Mutations in a minibinder against a SnoaL-like domain-containing protein

The binder covered a largely β-sheet surface of a SnoaL-like domain-containing protein, where nonpolar side chains lie among acidic ones, and reached the adjoining loops. The starting design was a helical minibinder of 64 residues.

Target sequence: MDPKAEAEDIHQRREGKTSKSTAANNKAIVLEAIETLFNKRDYAAAERFWSPNYIQHSAHIAPGRDGLFGLVKSPPDTLNYEHDMIVAEGNLVIVHGRFSGSGAPTSWIAADILVMEEGVLAEHWDDTQDEATSVQSKSGNPMFGSSFPG

Starting binder sequence: EFTREEARELIEEIFELRRKLGKDDKDFIIKLMLAGYLIEEKGKYDISLKEYLKQEIEYLKKQQ

Predicted complex (target, then binder):
């Protein structure tokens, strides 16, 4: 292999490894942030996972970190989140999961886009749906996990 | 590398184009999740998520 081709090969491998390392790191940060806020409700610890300039696009959440944390404080302490899929590339993270225990009649299945900056959550979009029962489901397949609710 | 600003811009452009076309945005995030899963875990797509988003923008622009 000539020296130029070898140098280009090393450079490409480094970029690929750095991108995958960043993605894996960002997935871990997102999951820890979600666990700390939604499941543990440790607001002081959770604050450091979100940017002070956090931008919210959800129609259901007031702006900034205060809006998000305020939303989480409203439901009963039985609120729980579990994810089943998470993917990332660089600063883009997408996670799919279920919110249960909110006091509402049904759980919610959520898909969330998160944009990261310097290891914190900086921007968020979502879509949520009520979790369908087997009677409600047209496909006959659960929206989350391997079983229908109820 | 897929930077914060680049990711934000691609996502915002897709939602803007979808709004202009009158598309319901409820299923786009799920489609994006599935594409990322296929890229990461299954190897079904030979492109990156960044490239997938760019292709979606091109597709949506052609719908205008």
């Amino acid at each position: 292999m000539d020296p130029k081709a070898e140098a280009e090969d090393i450079h490409q491998r480094r970029e690929g490894k750095t991108s995958k390392s960043t993605a894996a790191n960002n997935k871990a940060i997102v999951l820890e942030a979600i666990e700390t806020l939604f499941n543990k409700r440790d607001y002081a610890a959770a604050e450091r996972f979100w940017s002070p300039n956090y931008i919210q696009h959800s129609a259901h959440i007031a702006p900034g970190r205060d809006g998000l944390f305020g939303l989480v404080k409203s439901p009963p302490d039985t609120l729980n989140y579990e994810h089943d899929m998470i993917v990332a590339e660089g600063n883009l993270v997408i996670v799919h999961g279920r919110f249960s225990g909110s006091g509402a009649p049904t759980s919610w299945i959520a898909a969330d886009i998160l944009v990261m900056e310097e290891g914190v959550l900086a921007e968020h979009w979502d879509d949520t749906q009520d979790e369908a029962t087997s009677v409600q489901s047209k496909s006959g397949n659960p929206m989350f996990g391997s079983s229908f609710p109820g | 590398e897929f930077t914060r600003e680049e990711a934000r811009e691609l996502i915002e452009e897709i939602f803007e184009l979808r709004r202009k076309l009158g598309k319901d945005d409820k299923d786009f995030i799920i489609k994006l999740m599935l594409a990322g899963y296929l890229i990461e875990e299954k190897g079904k797509y030979d492109i990156s998520l960044k490239e997938y988003l760019k292709q979606e923008i091109e597709y949506l622009k052609k719908q205008q």

All structures and binding effects described here, however plausible, were computed and not measured. Each variant was made from, and compared with, the best design up to that point, called the template. Mutations always refer to the binder.

1. Y45R left predicted affinity about level, and the template was kept. The binder's Tyr45 lay in a loop without lasting contact with the target, and arginine found none either, so the added positive charge apparently had no partner.

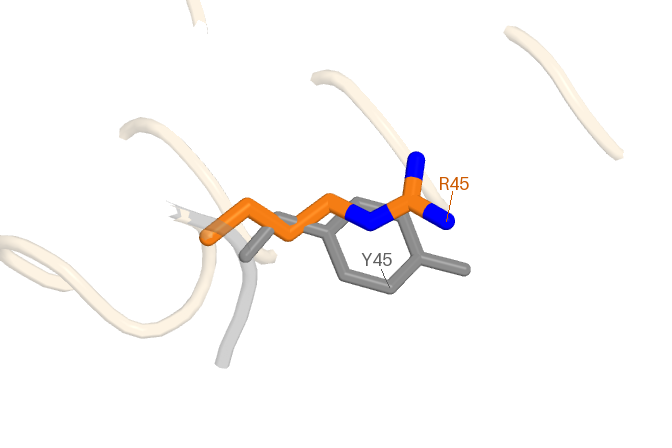
Y45R, with no target residue near enough to draw; close-ups show the old side chain in gray, the new in orange and target residues in blue. These views use one predicted model apiece and draw its polar contacts as dashes; some don't hold up in repeat predictions, and the text doesn't count them.

2. With E1Q and E12D together, predicted affinity fell sharply. The binder's Glu1 had only grazed the target's Asn91, while Glu12, in the first helix, hydrogen-bonded to the target's His57 and rested against Trp125, close to the like-charged Glu123. The variant could not be placed reliably. Aspartate may be too short to reach His57 while keeping the unfavorable charge, but the two mutations were not separated.

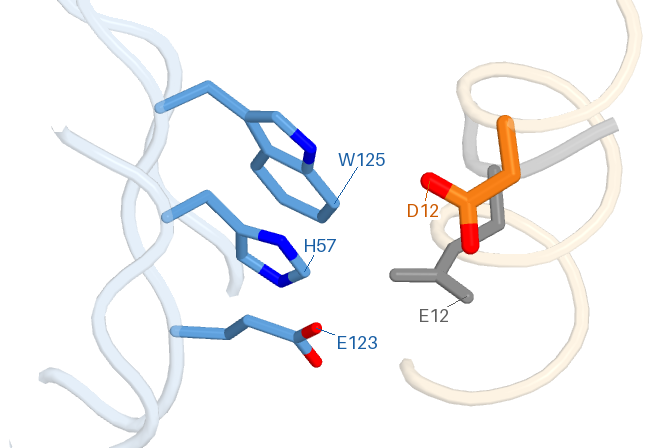
E12D with the target's His57, Glu123 and Trp125.

3. L49E made the binder much less likely to bind, by the model. Leu49, in the third helix, had lain against the target's Glu89 and hydrogen-bonded to it through the backbone. No dependable pose emerged, plausibly because a carboxylate had replaced a nonpolar group right beside another carboxylate.

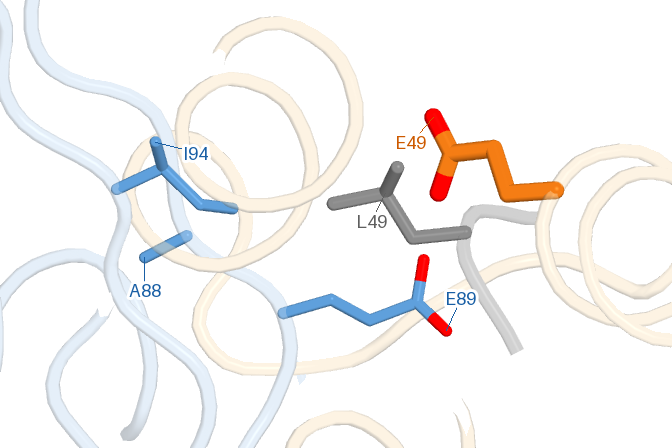
L49E, laid onto the template's pose, with the target's Ala88, Glu89 and Ile94.

4. The pair M33S and L49M brought a large fall in predicted affinity. From the second helix, Met33 had spread across the target's Met85, Val87, Ile94, Val95 and His96, while Leu49 met the target's Glu89. The variant's position was uncertain. A small, polar serine would probably leave that mostly nonpolar patch uncovered, though the change at 49 may also have contributed.

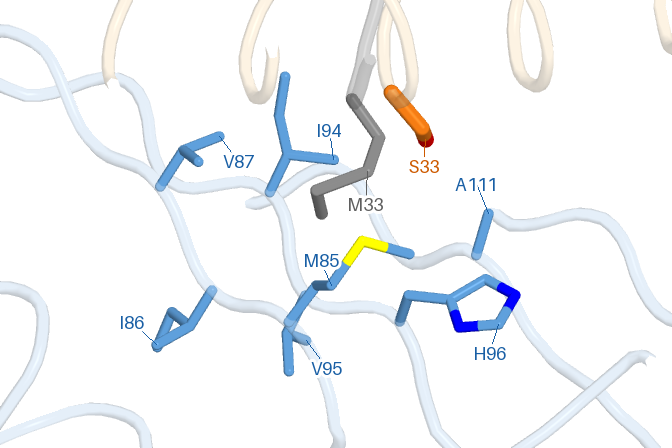
M33S with the target's Met85, Ile86, Val87, Ile94, Val95, His96 and Ala111.

5. Predicted affinity dropped steeply with R4E. Arg4, early in the first helix, had lain along the target's Val115 and formed a salt bridge with Glu117. The model found no convincing pose after the charge reversal, which presumably turned that attraction into repulsion.

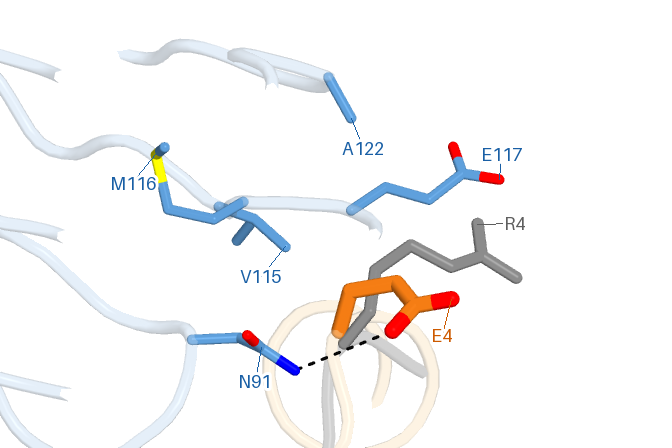
R4E with the target's Asn91, Val115, Met116, Glu117 and Ala122.

6. F2L with T3S raised predicted affinity, and this variant became the template. In the binder's N-terminal loop, Phe2 had touched the target's Glu89 and Leu92 and made backbone hydrogen bonds with Asn91. Leucine kept those bonds and the Leu92 contact but no longer met Glu89. Ser3, like threonine, only brushed Asn91. A smaller nonpolar side chain may sit more easily here, but neither mutation can be credited alone.

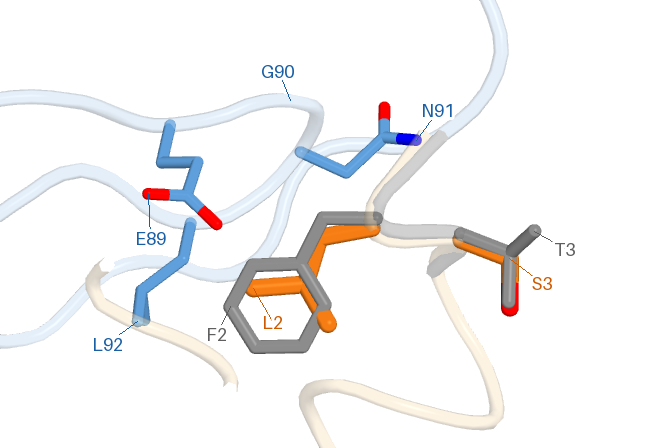
F2L and T3S with the target's Glu89, Gly90, Asn91 and Leu92.

7. A variant carrying R8G and G36S was far less likely to bind, by the model. The binder's Arg8 had leaned on the target's Glu123 and formed a salt bridge with it, and Gly36 lay just within reach of the target's Val87. No reliable pose remained. Glycine would remove the bridge and could loosen the first helix, while serine might crowd Val87, so either could be responsible.

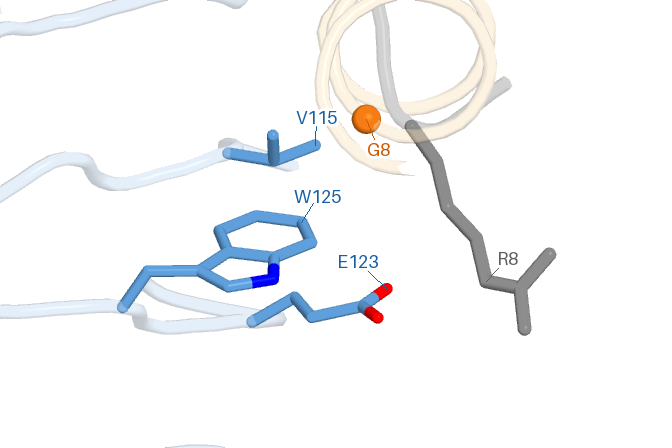
R8G, laid onto the template's pose, with the target's Val115, Glu123 and Trp125.

8. M33F lowered predicted affinity greatly. Methionine had fitted against the target's Met85, Val87, Ile94, Val95 and His96, whereas the phenylalanine variant could not be positioned with confidence. Both residues are hydrophobic, which suggests that shape mattered: a rigid ring cannot follow the sheet as a flexible chain can.

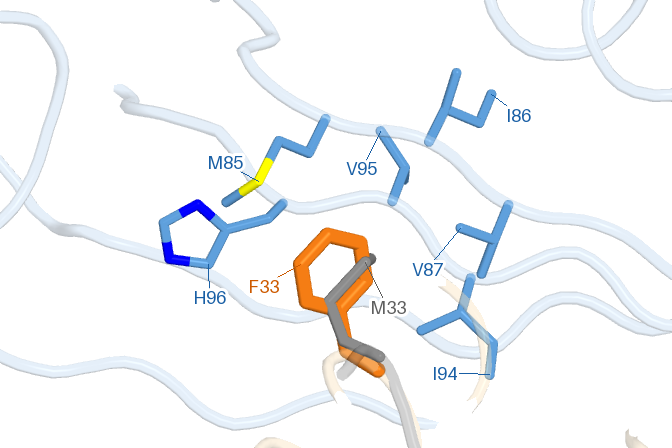
M33F with the target's Met85, Ile86, Val87, Ile94, Val95 and His96.

9. Predicted affinity fell with I39R. Ile39, in the second helix, had no persistent target contact. Arginine formed a salt bridge with the target's Glu89, and the binder's Arg4 gained contact with the target's Ala122. These additions do not explain the fall; isoleucine may have been supporting the binder's own fold.

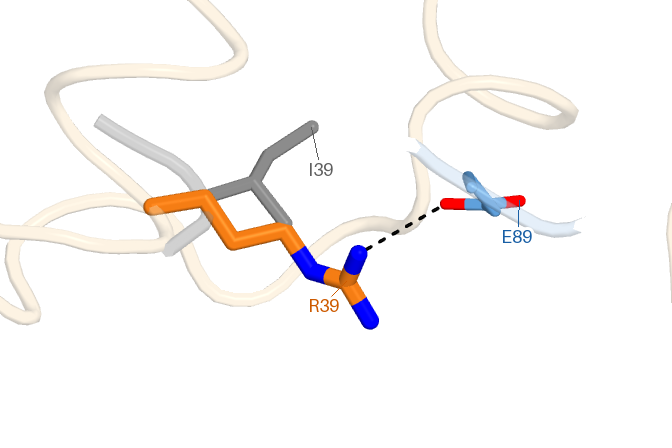
I39R with the target's Glu89.

10. F15M made the binder more likely to bind, by the model, and joined F2L and T3S in the template. Phe15, in the first helix, had touched the target's Ile113 and Trp125; methionine kept only Trp125. Elsewhere, the binder's Leu2 reached the target's Glu89 and its Ile30 reached His96, while its Lys26, Leu32 and Met33 lost touch with Asp127, Ile113 and Val95, respectively. A more pliable side chain may have let the helices settle differently, though the contacts give no clear reason for the gain.

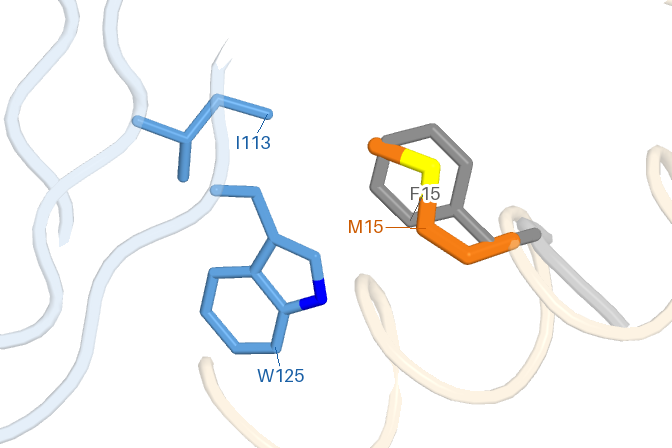
F15M with the target's Ile113 and Trp125.

11. On the new template, M33F caused a large drop in predicted affinity. Met33 had been covering the target's Met85, Val87, Ile94 and His96, and with phenylalanine the pose was again unresolved. The change at 15 had apparently not made room for a ring.

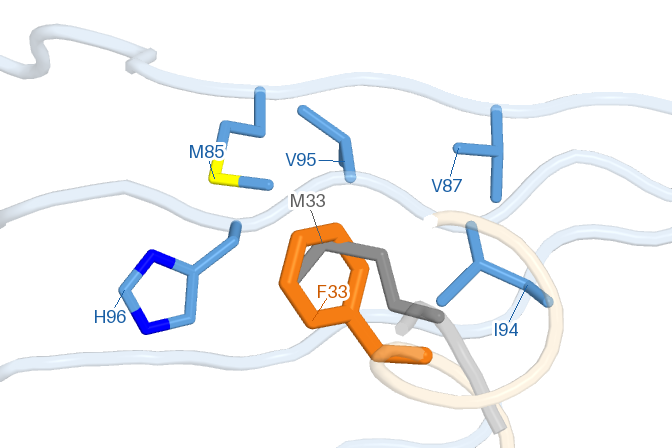
M33F with the target's Met85, Val87, Ile94, Val95 and His96.

12. I39R, repeated on this template, left the binder much less likely to bind, by the model. Where isoleucine had no steady partner on the target, arginine again paired with the target's Glu89, and the binder's Met33 regained the target's Val95. On both templates, then, an extra salt bridge accompanied a poorer prediction, for reasons the contacts did not reveal.

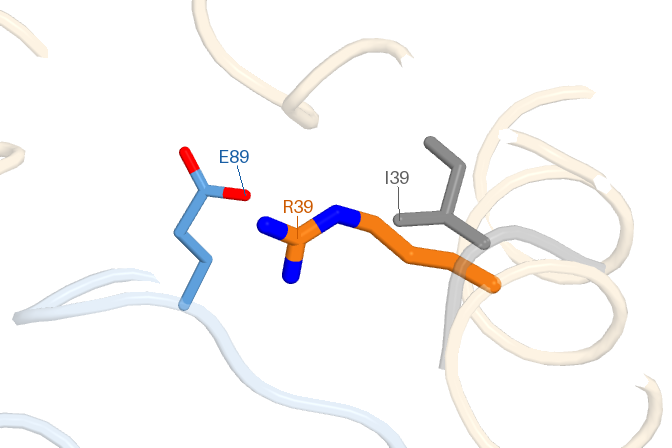
I39R with the target's Glu89.

13. With G36V, predicted affinity fell a long way. Gly36, in the second helix, had only skimmed the target's Val87, and the valine variant had no trustworthy pose. Together with the earlier variant containing G36S, this suggests that the helix passes too close to the sheet to accept a side chain comfortably. Valine's branching also suits helices poorly.

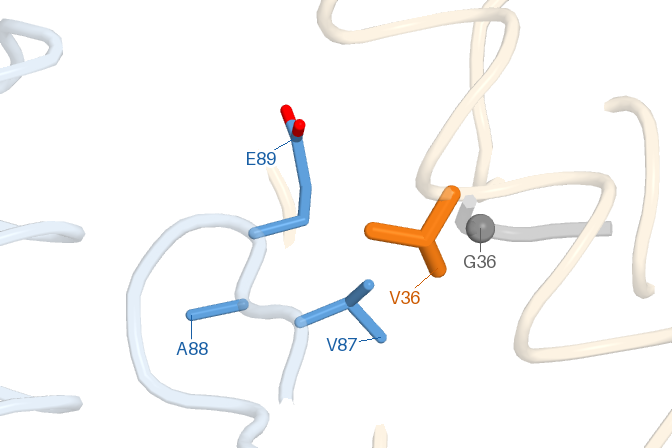
G36V with the target's Val87, Ala88 and Glu89.

14. K42L reduced predicted affinity considerably. Neither lysine nor leucine, late in the second helix, held a contact with the target, although the binder's Lys26 lost its contact with the target's Gln129. That distant change hardly explains so large an effect, and the cause may lie within the binder.

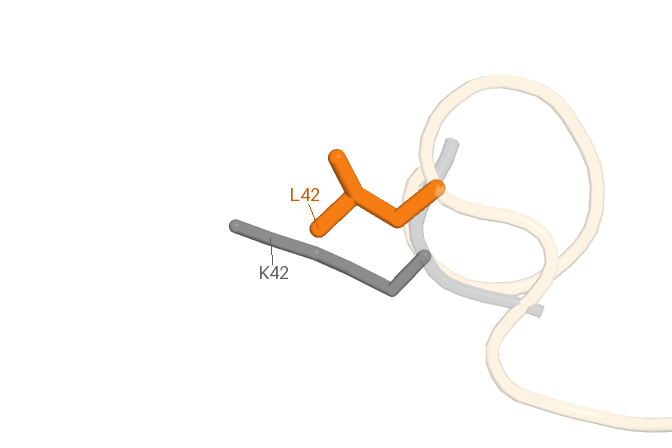
K42L, with no target residue near enough to draw.

15. The L49P variant was far less likely to bind, by the model. Leu49 had rested on the target's Glu89 and Leu92, with its backbone hydrogen-bonded to Glu89. No firm placement was found with proline, which has no amide hydrogen to donate and cannot reach as far as leucine. Like the earlier substitutions here, it may have disturbed a close fit around Glu89.

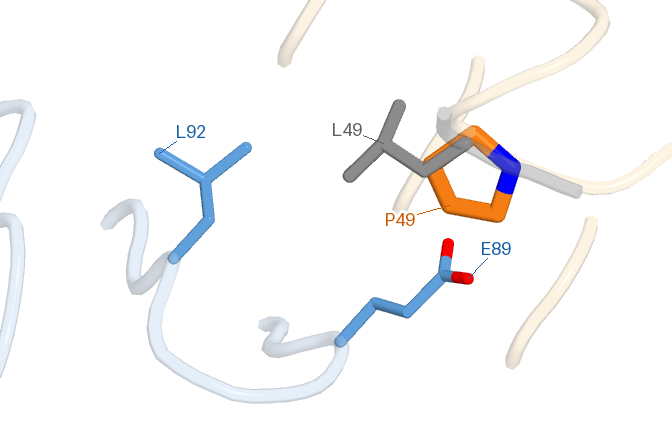
L49P with the target's Glu89 and Leu92.

16. A steep fall in predicted affinity followed R18F. Arg18, in the first helix, had no regular contact with the target, yet the variant lacked a credible pose. No lost interface contact accounts for this; an aromatic ring might have altered how the binder's helices fit together.

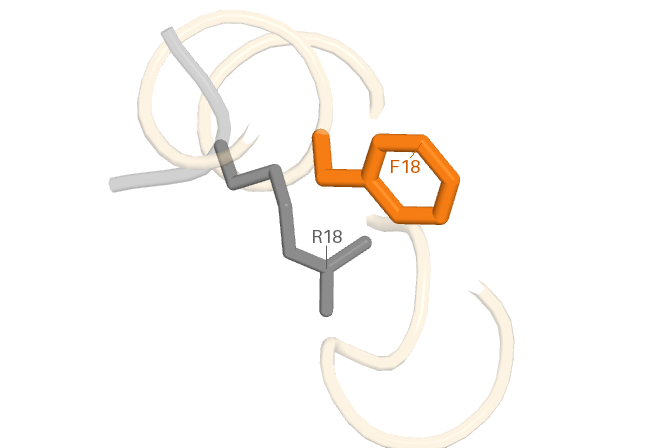
R18F, with no target residue near enough to draw.

17. M33W sent predicted affinity sharply down. Methionine's place against the target's Met85, Val87, Ile94 and His96 went to a much bulkier side chain, and the model could not settle on a pose. As with phenylalanine, the ring system was probably too large and stiff for the site.

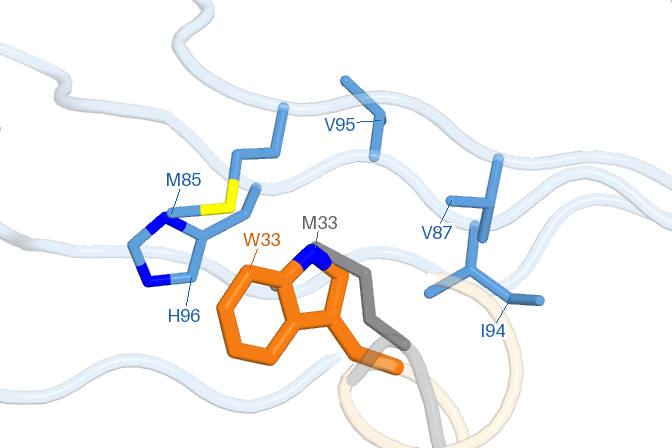
M33W with the target's Met85, Val87, Ile94, Val95 and His96.

18. Predicted affinity rose with I30S, which was carried into the template. Ile30, in the second helix, had pressed on the target's His96; serine only lightly touched His96, Ala111 and Gln129. The binder's Ile29 gained contact with the target's Trp125 and a backbone hydrogen bond to Asp127, and its Met33 reached the target's Ile86. Removing bulk beside these partly polar residues may have let the helix lie closer to the sheet.

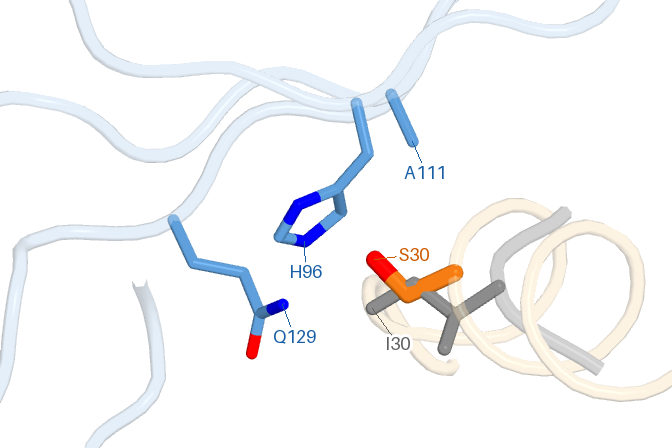
I30S with the target's His96, Ala111 and Gln129.

19. Combining L21H and M33F made the binder much less likely to bind, by the model. Position 21, in the first helix, had no stable target contact with either side chain. This time Phe33 could be placed, keeping methionine's contacts with the target's Met85, Ile86, Val87, Ile94 and His96 but missing Val95. The earlier results suggest a poorer fit for the ring, although L21H may have shared in the loss.

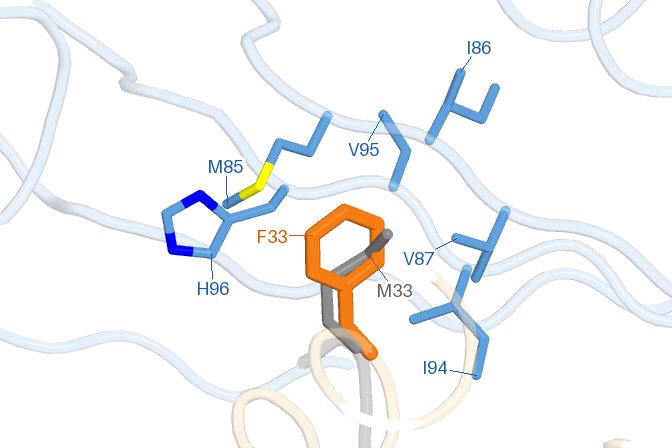
M33F with the target's Met85, Ile86, Val87, Ile94, Val95 and His96.

The best design overall was variant 18, carrying F2L, T3S, F15M and I30S. By the model, it was far more likely to bind than the starting design, and its interface was predicted with confidence.

Final binder sequence: ELSREEARELIEEIMELRRKLGKDDKDFISKLMLAGYLIEEKGKYDISLKEYLKQEIEYLKKQQ

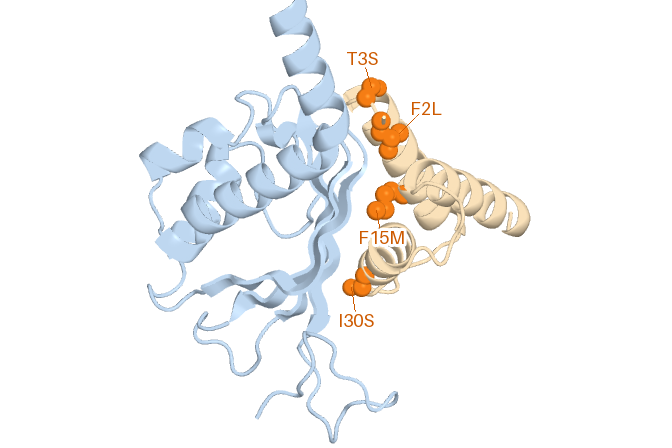
The whole final complex, with the target in pale blue, the binder in pale orange and side chains that differ from the start as orange spheres.

The predictions favored close, moderately sized nonpolar side chains over this sheet. The binder's Met33 covered the target's Met85 to Val87 and Ile94 to His96, with Gly36 leaving room nearby and a small serine preferred to isoleucine at 30. The binder's Ile11 and Ile29, neither of them varied, met the target's Ile113 and Trp125, and methionine was preferred to phenylalanine at 15, also against Trp125.

Around that center, the predictions favored positive charge at binder position 4, facing the target's Glu117 and Glu123, and probably at 8. Backbone hydrogen bonds tied the binder's Leu2 to the target's Asn91, Ile29 to Asp127, and Leu49 and Lys50 to Glu89, while the binder's Glu40 paired with the target's Lys27. The model disfavored aromatic rings at 33, added bulk at 36, glutamate at 4, and glutamate or proline at 49. It also favored keeping Arg18, Ile39 and Lys42, so a residue without target contacts should not be assumed free to change.